# Reshaping a nanobody against a RidA family protein

The surface covered by this nanobody was made mostly of loops. They presented a mix of glycines, whose backbone is easy to reach, and hydrophobic, polar and charged side chains, with a glutamate contributed by a strand. The target was a RidA family protein from the Terrabacteria group.

Target sequence: MRREVNAKEASIGSGPYSQAIKAANMLFVSGQGPLDERGAIVAGDIEAEARLTMDNIKAIVEAGGFAMDDVVKVGVYLADLADFDRFNAVYTTYFKGPYPARTCVEAGLDGIKVEIDAIACRDN

Starting nanobody: QVQLVESGGGLVQAGGSLTLSCVASGRTDKIYAMGWFRQAPGKEREFVAAIYLVGGRTNYADSVKGRFTISRDDAKNTVYLQMNSLKPEETAVYYCAASLDWRGSRRERLYAYWGQGTQVTVSS

Structure prediction before any mutation:
């Protein structure tokens, strides 16, 4: 049975999607951006936006009852691939290892440098 | 269920000024951004300006930067578009729109609610 998960520390989405969905031993996290607790976009350099975006992911993962080391898949969407190395320097601080499977691509983002989604899964 | 009503359109000479208003009603607590789009005869509808209701950040089409200003009055659930130094090519129907999604202030497809439009005619 699937159910919605909402972290109070992460921004509340209002479109036709949930912040996250928990089903069985899996958690599916919608794309997150660099939004503060009020839901305002906090524009900054790639490090600041990556940190805030990853903090939002972490808050949602923990609200679902998972840890960041349970994350098995991450989608990364960068406004500019020139930010790839600087993004990675922040990204790697959120995992102990092994890292999740990942897709990282350049995407048409509006007013933000990064958006990230995630899937967490717990072993039986 | 959000309703949007535009007002303030009309006839103005080139170089003149006009203020458009858009009043939102209904479930306005769910609105993330409000924007203005315009459609000239025979043309596709295009982005003009938007304001995030959380944080107050604004975005403008390049063609109107420095001449148009979007603002809001939260107490009246009203967004304004001040249009200065108007050009004949800015003759169009101007639409107010509301988005429930933080991802796009410029992207027409992310706006869920639309007003009926108000005609702006700029004569030479």
């Amino acid at each position: 049975m699937r159910r919605e998960v909402n972290a109070k520390e992460a921004s509340i989405g209002s479109g036709p999607y949930s912040q996250a969905i928990k089903a069985a031993n899996m958690l599916f996290v919608s794309g997150q951006g660099p939004l503060d607790e009020r839901g305002a976009i906090v524009a900054g350099d790639i490090e600041a936006e990556a940190r805030l975006t990853m903090d939002n992911i972490k808050a949602i993962v923990e609200a679902g009852g998972f840890a960041m080391d349970d994350v098995v898949k991450v989608g990364v969407y960068l406004a500019d691939l020139a930010d790839f190395d600087r993004f990675n320097a922040v990204y790697t601080t959120y995992f102990k290892g092994p890292y999740p499977a990942r897709t990282c691509v350049e995407a048409g983002l509006d007013g933000i440098k990064v958006e990230i989604d995630a899937i967490a899964c717990r072993d039986n | 269920q959000v309703q949007l009503v535009e007002s303030g359109g009309g006839l103005v000479q080139a170089g003149g000024s006009l203020t458009l208003s858009c009043v939102a009603s209904g479930r306005t607590d769910k609105i993330y951004a409000m924007g203005w789009f315009r459609q000239a005869p025979g043309k596709e509808r295009e982005f003009v300006a938007a304001i995030y209701l959380v944080g107050g950040r604004t975005n403008y089409a390049d063609s109107v930067k420095g001449r148009f200003t979007i603002s809001r009055d939260d107490a009246k659930n009203t967004v304004y578009l001040q249009m200065n130094s108007l050009k004949p090519e800015e003759t169009a129907v101007y639409y107010c729109a509301a988005s429930l999604d933080w991802r796009g202030s410029r992207r027409e497809r992310l706006y869920a609610y639309w007003g009926q439009g108000t005609q702006v005619t700029v004569s030479s």

All complex structures were predicted, and effects on binding were read from those models rather than measured. Numbering runs sequentially along each chain, without an antibody scheme. Every replacement was in one of the nanobody's binding loops, CDR1 to CDR3, and each variant was compared with its parent, the best design up to that point.

## Gly55Met and Arg106Asn

According to the prediction, the Gly55Met and Arg106Asn variant bound far worse than the parent. In CDR2, Gly55 had grazed target Ala40, while in CDR3, Arg106 had formed a salt bridge with target Asp110. Added bulk or lost charge could have been responsible, but the variant had no reliable pose to examine.

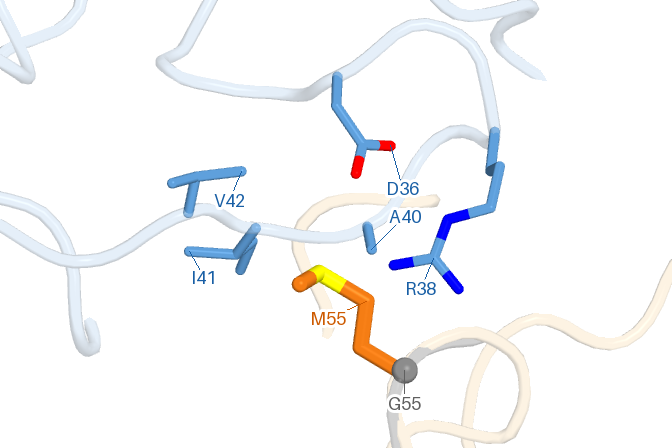
Gly55Met overlaid on the parent's pose near target Arg38, Ala40 and Ile41, with old side chains gray, new ones orange and target residues blue. Each close-up shows one of several predicted models, with close polar atoms joined by dashes; some don't hold up in repeat predictions, and the text doesn't count them.

## Arg103Gly and Arg106Tyr

With Arg103Gly and Arg106Tyr, the modelled interaction was severely undermined, leaving no dependable pose. Arg103 in CDR3 had hydrogen-bonded to the target's Tyr17 and Gly31 backbone and paired with its Glu115. Glycine could supply none of this, although the simultaneous loss of the Arg106 salt bridge prevented assigning blame.

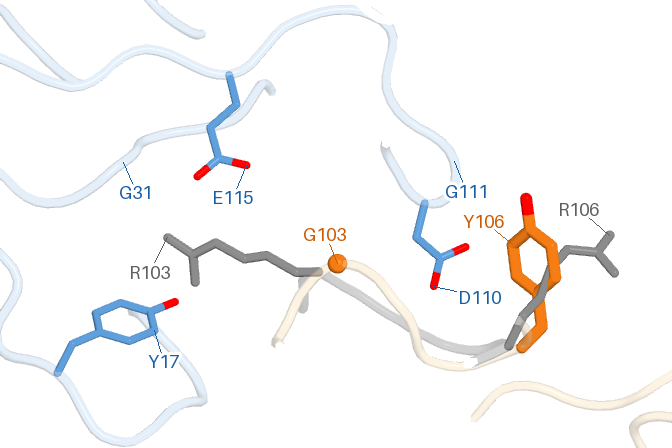
Arg103Gly and Arg106Tyr beside target Tyr17, Gly31, Asp110 and Glu115.

## Tyr52His, Arg106Thr and Glu108Pro

Together, Tyr52His, Arg106Thr and Glu108Pro were a predicted gain for binding, and this variant became the parent. Thr106 kept the backbone hydrogen bond to target Asp110 and traded the salt bridge for a hydrogen bond from its short hydroxyl side chain. A positive charge there was evidently dispensable.

In CDR2, His52 made lighter contact with target Ile41 than tyrosine had, and CDR3 position 108 had no consistent contact before or after. No single replacement could be credited.

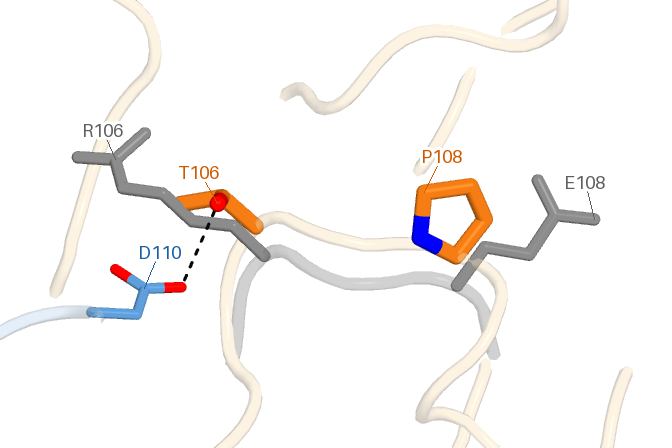
Arg106Thr and Glu108Pro, shown with target Asp110.

## Tyr32Pro, Asp101Pro and Arg103Ile

Following Tyr32Pro, Asp101Pro and Arg103Ile, the target was expected to be bound far more weakly, and the nanobody could not be placed with confidence. Tyr32 in CDR1 had rested against target Gly39 and hydrogen-bonded to its backbone, while Asp101 in CDR3 had bonded to target Tyr17. All three new side chains were nonpolar, and the prolines may also have distorted their loops.

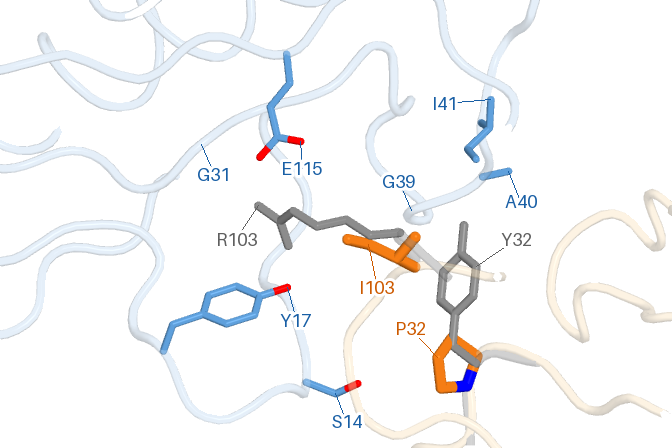
Arg103Ile and Tyr32Pro overlaid on the parent's pose near target Tyr17, Gly31, Gly39 and Glu115.

## Ser105Asn

The Ser105Asn variant was predicted to bind more avidly and became the new parent. Ser105 in CDR3 had bonded to target Asp110 through its own backbone. Asparagine's longer amide side chain lay against that aspartate and hydrogen-bonded to both its backbone and its side chain.

Nanobody Arg107 also gained a salt bridge to Asp110, and Arg57 settled against target Ile41, while Arg103 lost some packing against target Glu115. The fuller engagement of Asp110 probably explained the gain.

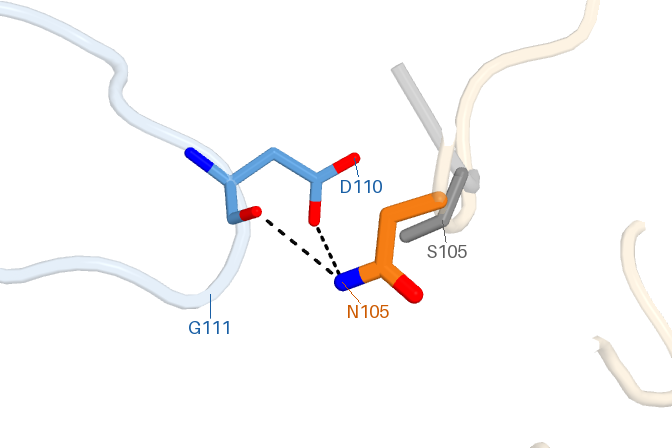
Ser105Asn beside target Asp110 and Gly111.

## Val54Tyr

In the prediction, the Val54Tyr variant bound much as the parent did, and it was not adopted. Both side chains at this CDR2 position lay against target Gly39 and Ala40. The site apparently had room for a ring but offered it little extra.

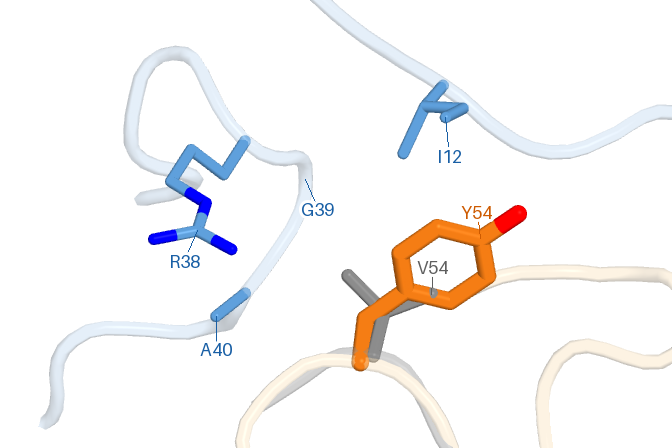
Val54Tyr beside target Arg38, Gly39 and Ala40.

## Asp101Gln, Arg103Val and Asn105Ser

Asp101Gln, Arg103Val and Asn105Ser together greatly weakened the computed interaction, and no trustworthy pose emerged. The parent's side chains had bonded to target Tyr17, Glu115 and Asp110, respectively. Valine could not reproduce arginine's reach or charge, and serine undid the previous gain, so several losses may have compounded.

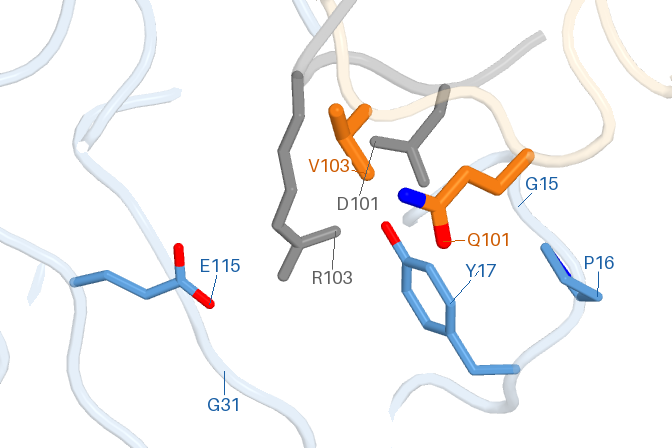
Arg103Val and Asp101Gln beside target Tyr17, Gly31 and Glu115.

## Tyr32Arg, Val54Leu and Arg107Ser

Tyr32Arg, Val54Leu and Arg107Ser amounted to a large predicted loss, with the pose left uncertain. The replacements removed the ring against target Gly39 and the CDR3 arginine that linked the target's Gly108 backbone and Asp110. Since position 54 had accepted tyrosine, leucine seemed the least likely cause.

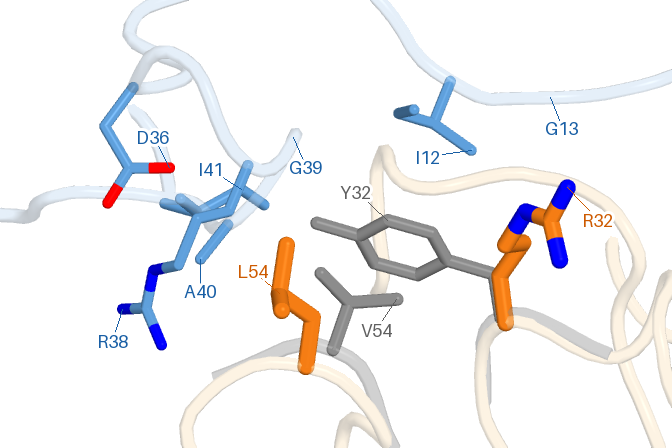
Tyr32Arg and Val54Leu overlaid on the parent's pose near target Arg38, Gly39, Ala40 and Ile41.

## Trp102Tyr

After Trp102Tyr, the target was predicted to be held far less well. This CDR3 tryptophan had spread across target Gln32, Gly33, Leu35, Ile112 and Glu115. Tyrosine retained Leu35 and Ile112, reached Ile41 and hydrogen-bonded to Glu115, but gave up Gln32 and Gly33.

The Arg107 salt bridge and Asn105's bond to the target Asp110 backbone also disappeared. The broad indole ring probably both filled this site and positioned the loop, and a new hydrogen bond did not compensate.

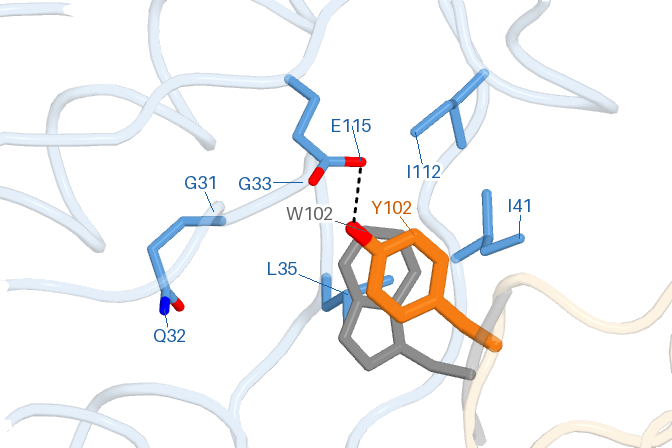
Trp102Tyr among target Gln32, Gly33, Leu35, Ile41, Ile112 and Glu115.

## Lys30Leu, Leu100Arg and Asp101Glu

The Lys30Leu, Leu100Arg and Asp101Glu variant was expected to bind far less avidly and lacked a convincing pose. Lys30 in CDR1 and Leu100 in CDR3 had only brushed target Ser14, and Asp101 had bonded to target Tyr17. Glutamate preserved the charge but lengthened the side chain. These modest contacts did not readily explain so large a loss.

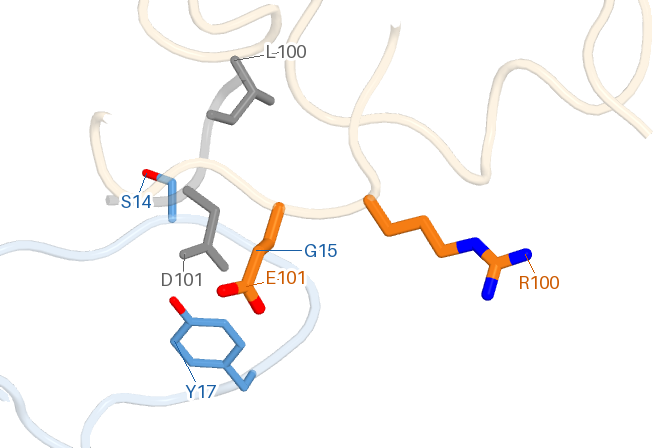
Asp101Glu and Leu100Arg beside target Ser14, Gly15 and Tyr17.

## Thr106Ile and Arg107Gln

According to the model, the Thr106Ile and Arg107Gln variant bound worse than the parent. Isoleucine, lacking a hydroxyl, kept only the backbone bond to target Asp110. Glutamine still touched Asp110 and bonded through its backbone, but lost the salt bridge and the bond to target Gly108. Nanobody Asn105 likewise fell back on a backbone bond. Together, these shifts suggested that Asp110 needed polar side-chain partners as well as backbone ones.

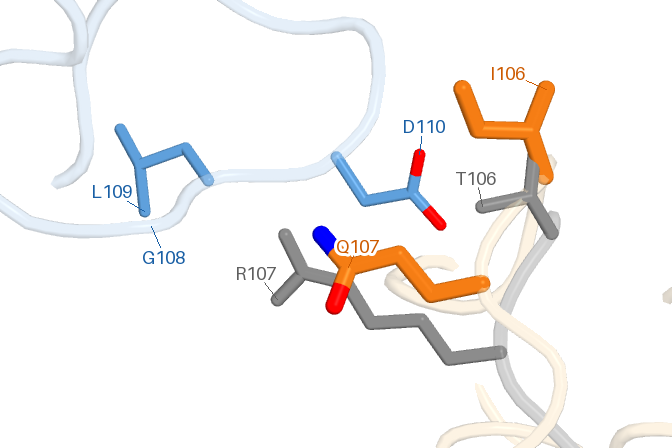
Arg107Gln and Thr106Ile beside target Gly108, Leu109 and Asp110.

## His52Gln

His52Gln undermined the predicted interaction. Both residues only skimmed target Ile41, so the local contact explained little. Elsewhere, nanobody Arg57 lost its packing against Ile41 and Arg107 lost its salt bridge to target Asp110, although Trp102 gained a bond to target Tyr17. Histidine may have helped indirectly, by supporting its neighbours.

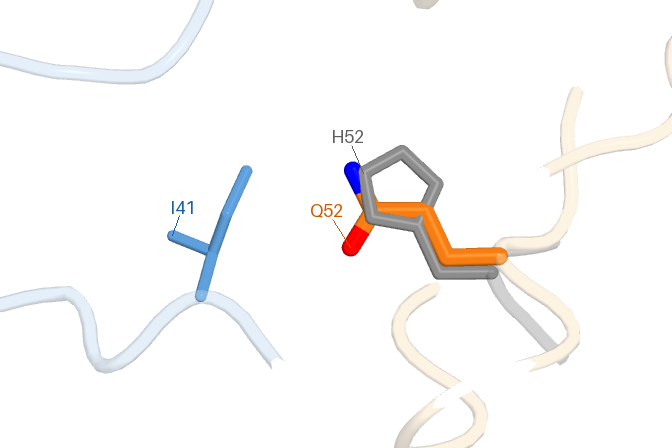
His52Gln beside target Ile41.

## Gly104Ala and Pro108Glu

Gly104Ala and Pro108Glu were a computed gain for binding, and the variant took over as parent. Neither CDR3 position contacted the target consistently before or after, so contacts offered no explanation. Alanine may have stiffened the loop, or restoring the original glutamate may have suited its shape.

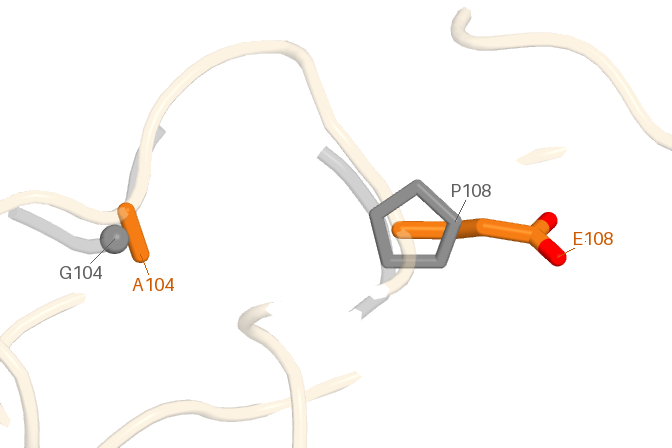
Gly104Ala and Pro108Glu, with no target residue close enough to be drawn.

## Tyr32Met, Asp101Asn and Arg107Tyr

Following Tyr32Met, Asp101Asn and Arg107Tyr, much poorer binding was predicted, without a credible pose. Methionine could not reproduce tyrosine's hydroxyl bond to target Gly39, nor could tyrosine form a salt bridge with target Asp110. Asp101 had only lightly touched target Ser14 and Tyr17 in this parent, but its role could not be separated.

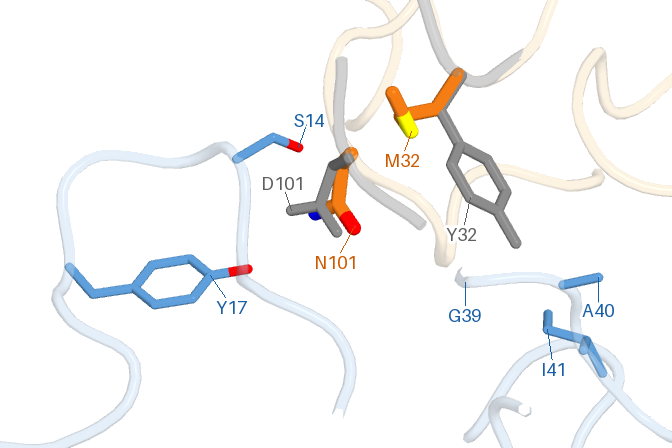
Tyr32Met and Asp101Asn overlaid on the parent's pose near target Ser14, Tyr17 and Gly39.

## Val54Tyr on the Ala104 parent

This time, the Val54Tyr variant was expected to bind about as well as the parent, and valine stayed. The ring reached target Ile12 in addition to Gly39 and Ala40, and a hydrogen bond appeared between the backbones of nanobody Leu100 and target Ser14. Additional contact did not translate into a better design.

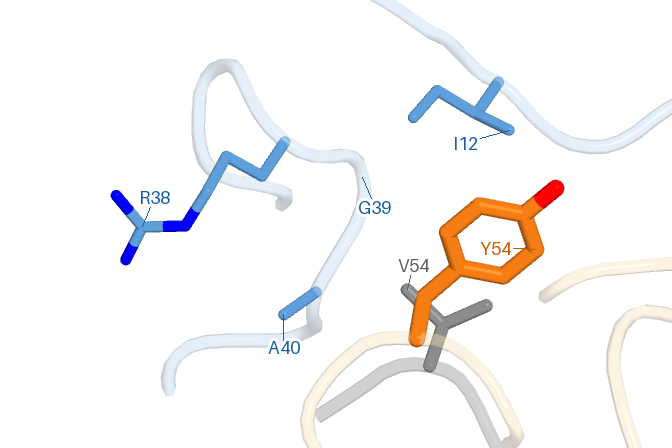
Val54Tyr beside target Ile12, Gly39 and Ala40.

## Asn105Arg

The prediction had the Asn105Arg variant binding worse than the parent. Arginine formed a salt bridge with target Asp110 and lay against target Gly111, but surrendered asparagine's hydrogen bonds. With nanobody Arg107 already supplying a positive charge, a compact, well-placed amide was probably worth more than another cation.

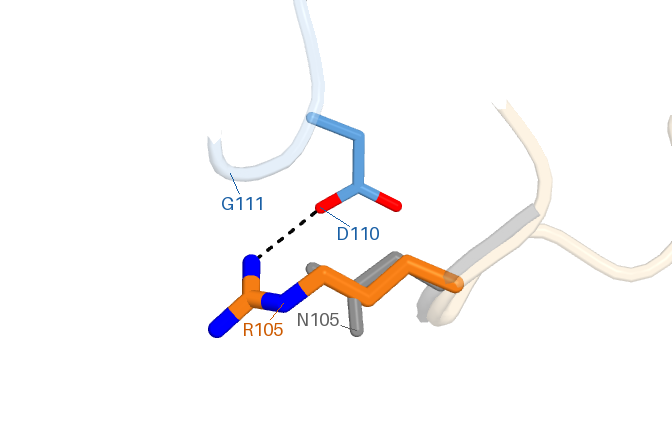
Asn105Arg beside target Asp110 and Gly111.

## His52Tyr, Asn105Ser and Glu108Pro

With His52Tyr, Asn105Ser and Glu108Pro, the modelled interaction suffered badly. Tyrosine pressed more fully against target Ile41, but serine merely touched target Asp110, without asparagine's hydrogen bonds. Position 108 still had no lasting contact. Nanobody Arg57 lost its bond to the target Gly111 backbone, and Arg107 its packing against Asp110. The result agreed with the earlier preference for Asn105, though all three replacements could have contributed.

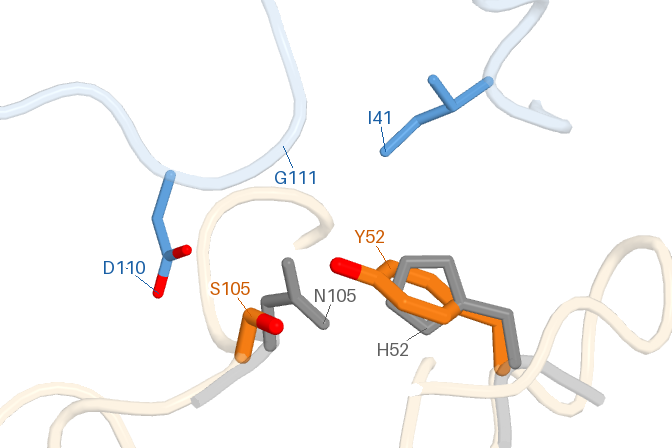
Asn105Ser and His52Tyr beside target Ile41, Asp110 and Gly111.

## What this target wants from a binder

The best design overall was the Gly104Ala and Pro108Glu variant, which differed from the start by Tyr52His, Gly104Ala, Ser105Asn and Arg106Thr. Its interface was modelled with confidence, and its predicted binding was far better than the starting nanobody's.

Final nanobody: QVQLVESGGGLVQAGGSLTLSCVASGRTDKIYAMGWFRQAPGKEREFVAAIHLVGGRTNYADSVKGRFTISRDDAKNTVYLQMNSLKPEETAVYYCAASLDWRANTRERLYAYWGQGTQVTVSS

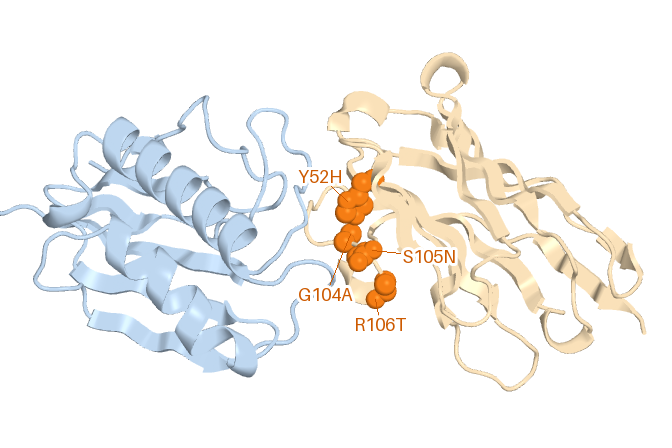
The whole final complex, with the target pale blue, the nanobody pale orange and side chains that differ from the start as orange spheres.

The predictions favored an interface carried by CDR3. The broad ring of Trp102 covered the target patch around Gly33, Leu35 and Ile112, while Arg103 reached target Tyr17, Gly31 and Glu115. Target Asp110 was best met by complementary partners: an amide at nanobody position 105, a small hydroxyl at 106 and an arginine at 107.

Outside CDR3, Tyr32 held target Gly39, and Arg57 linked target Ile41 and Gly111. Position 52 did better with histidine than glutamine, whereas 54 accepted valine or tyrosine.

The models argued against shrinking Trp102, placing arginine or serine at 105, or stripping the polar side chains from around target Asp110. Every variant that replaced Tyr32, Asp101, Arg103 or Arg107 also fared worse, but always alongside other replacements, so keeping those residues was a sensible precaution rather than a demonstrated requirement.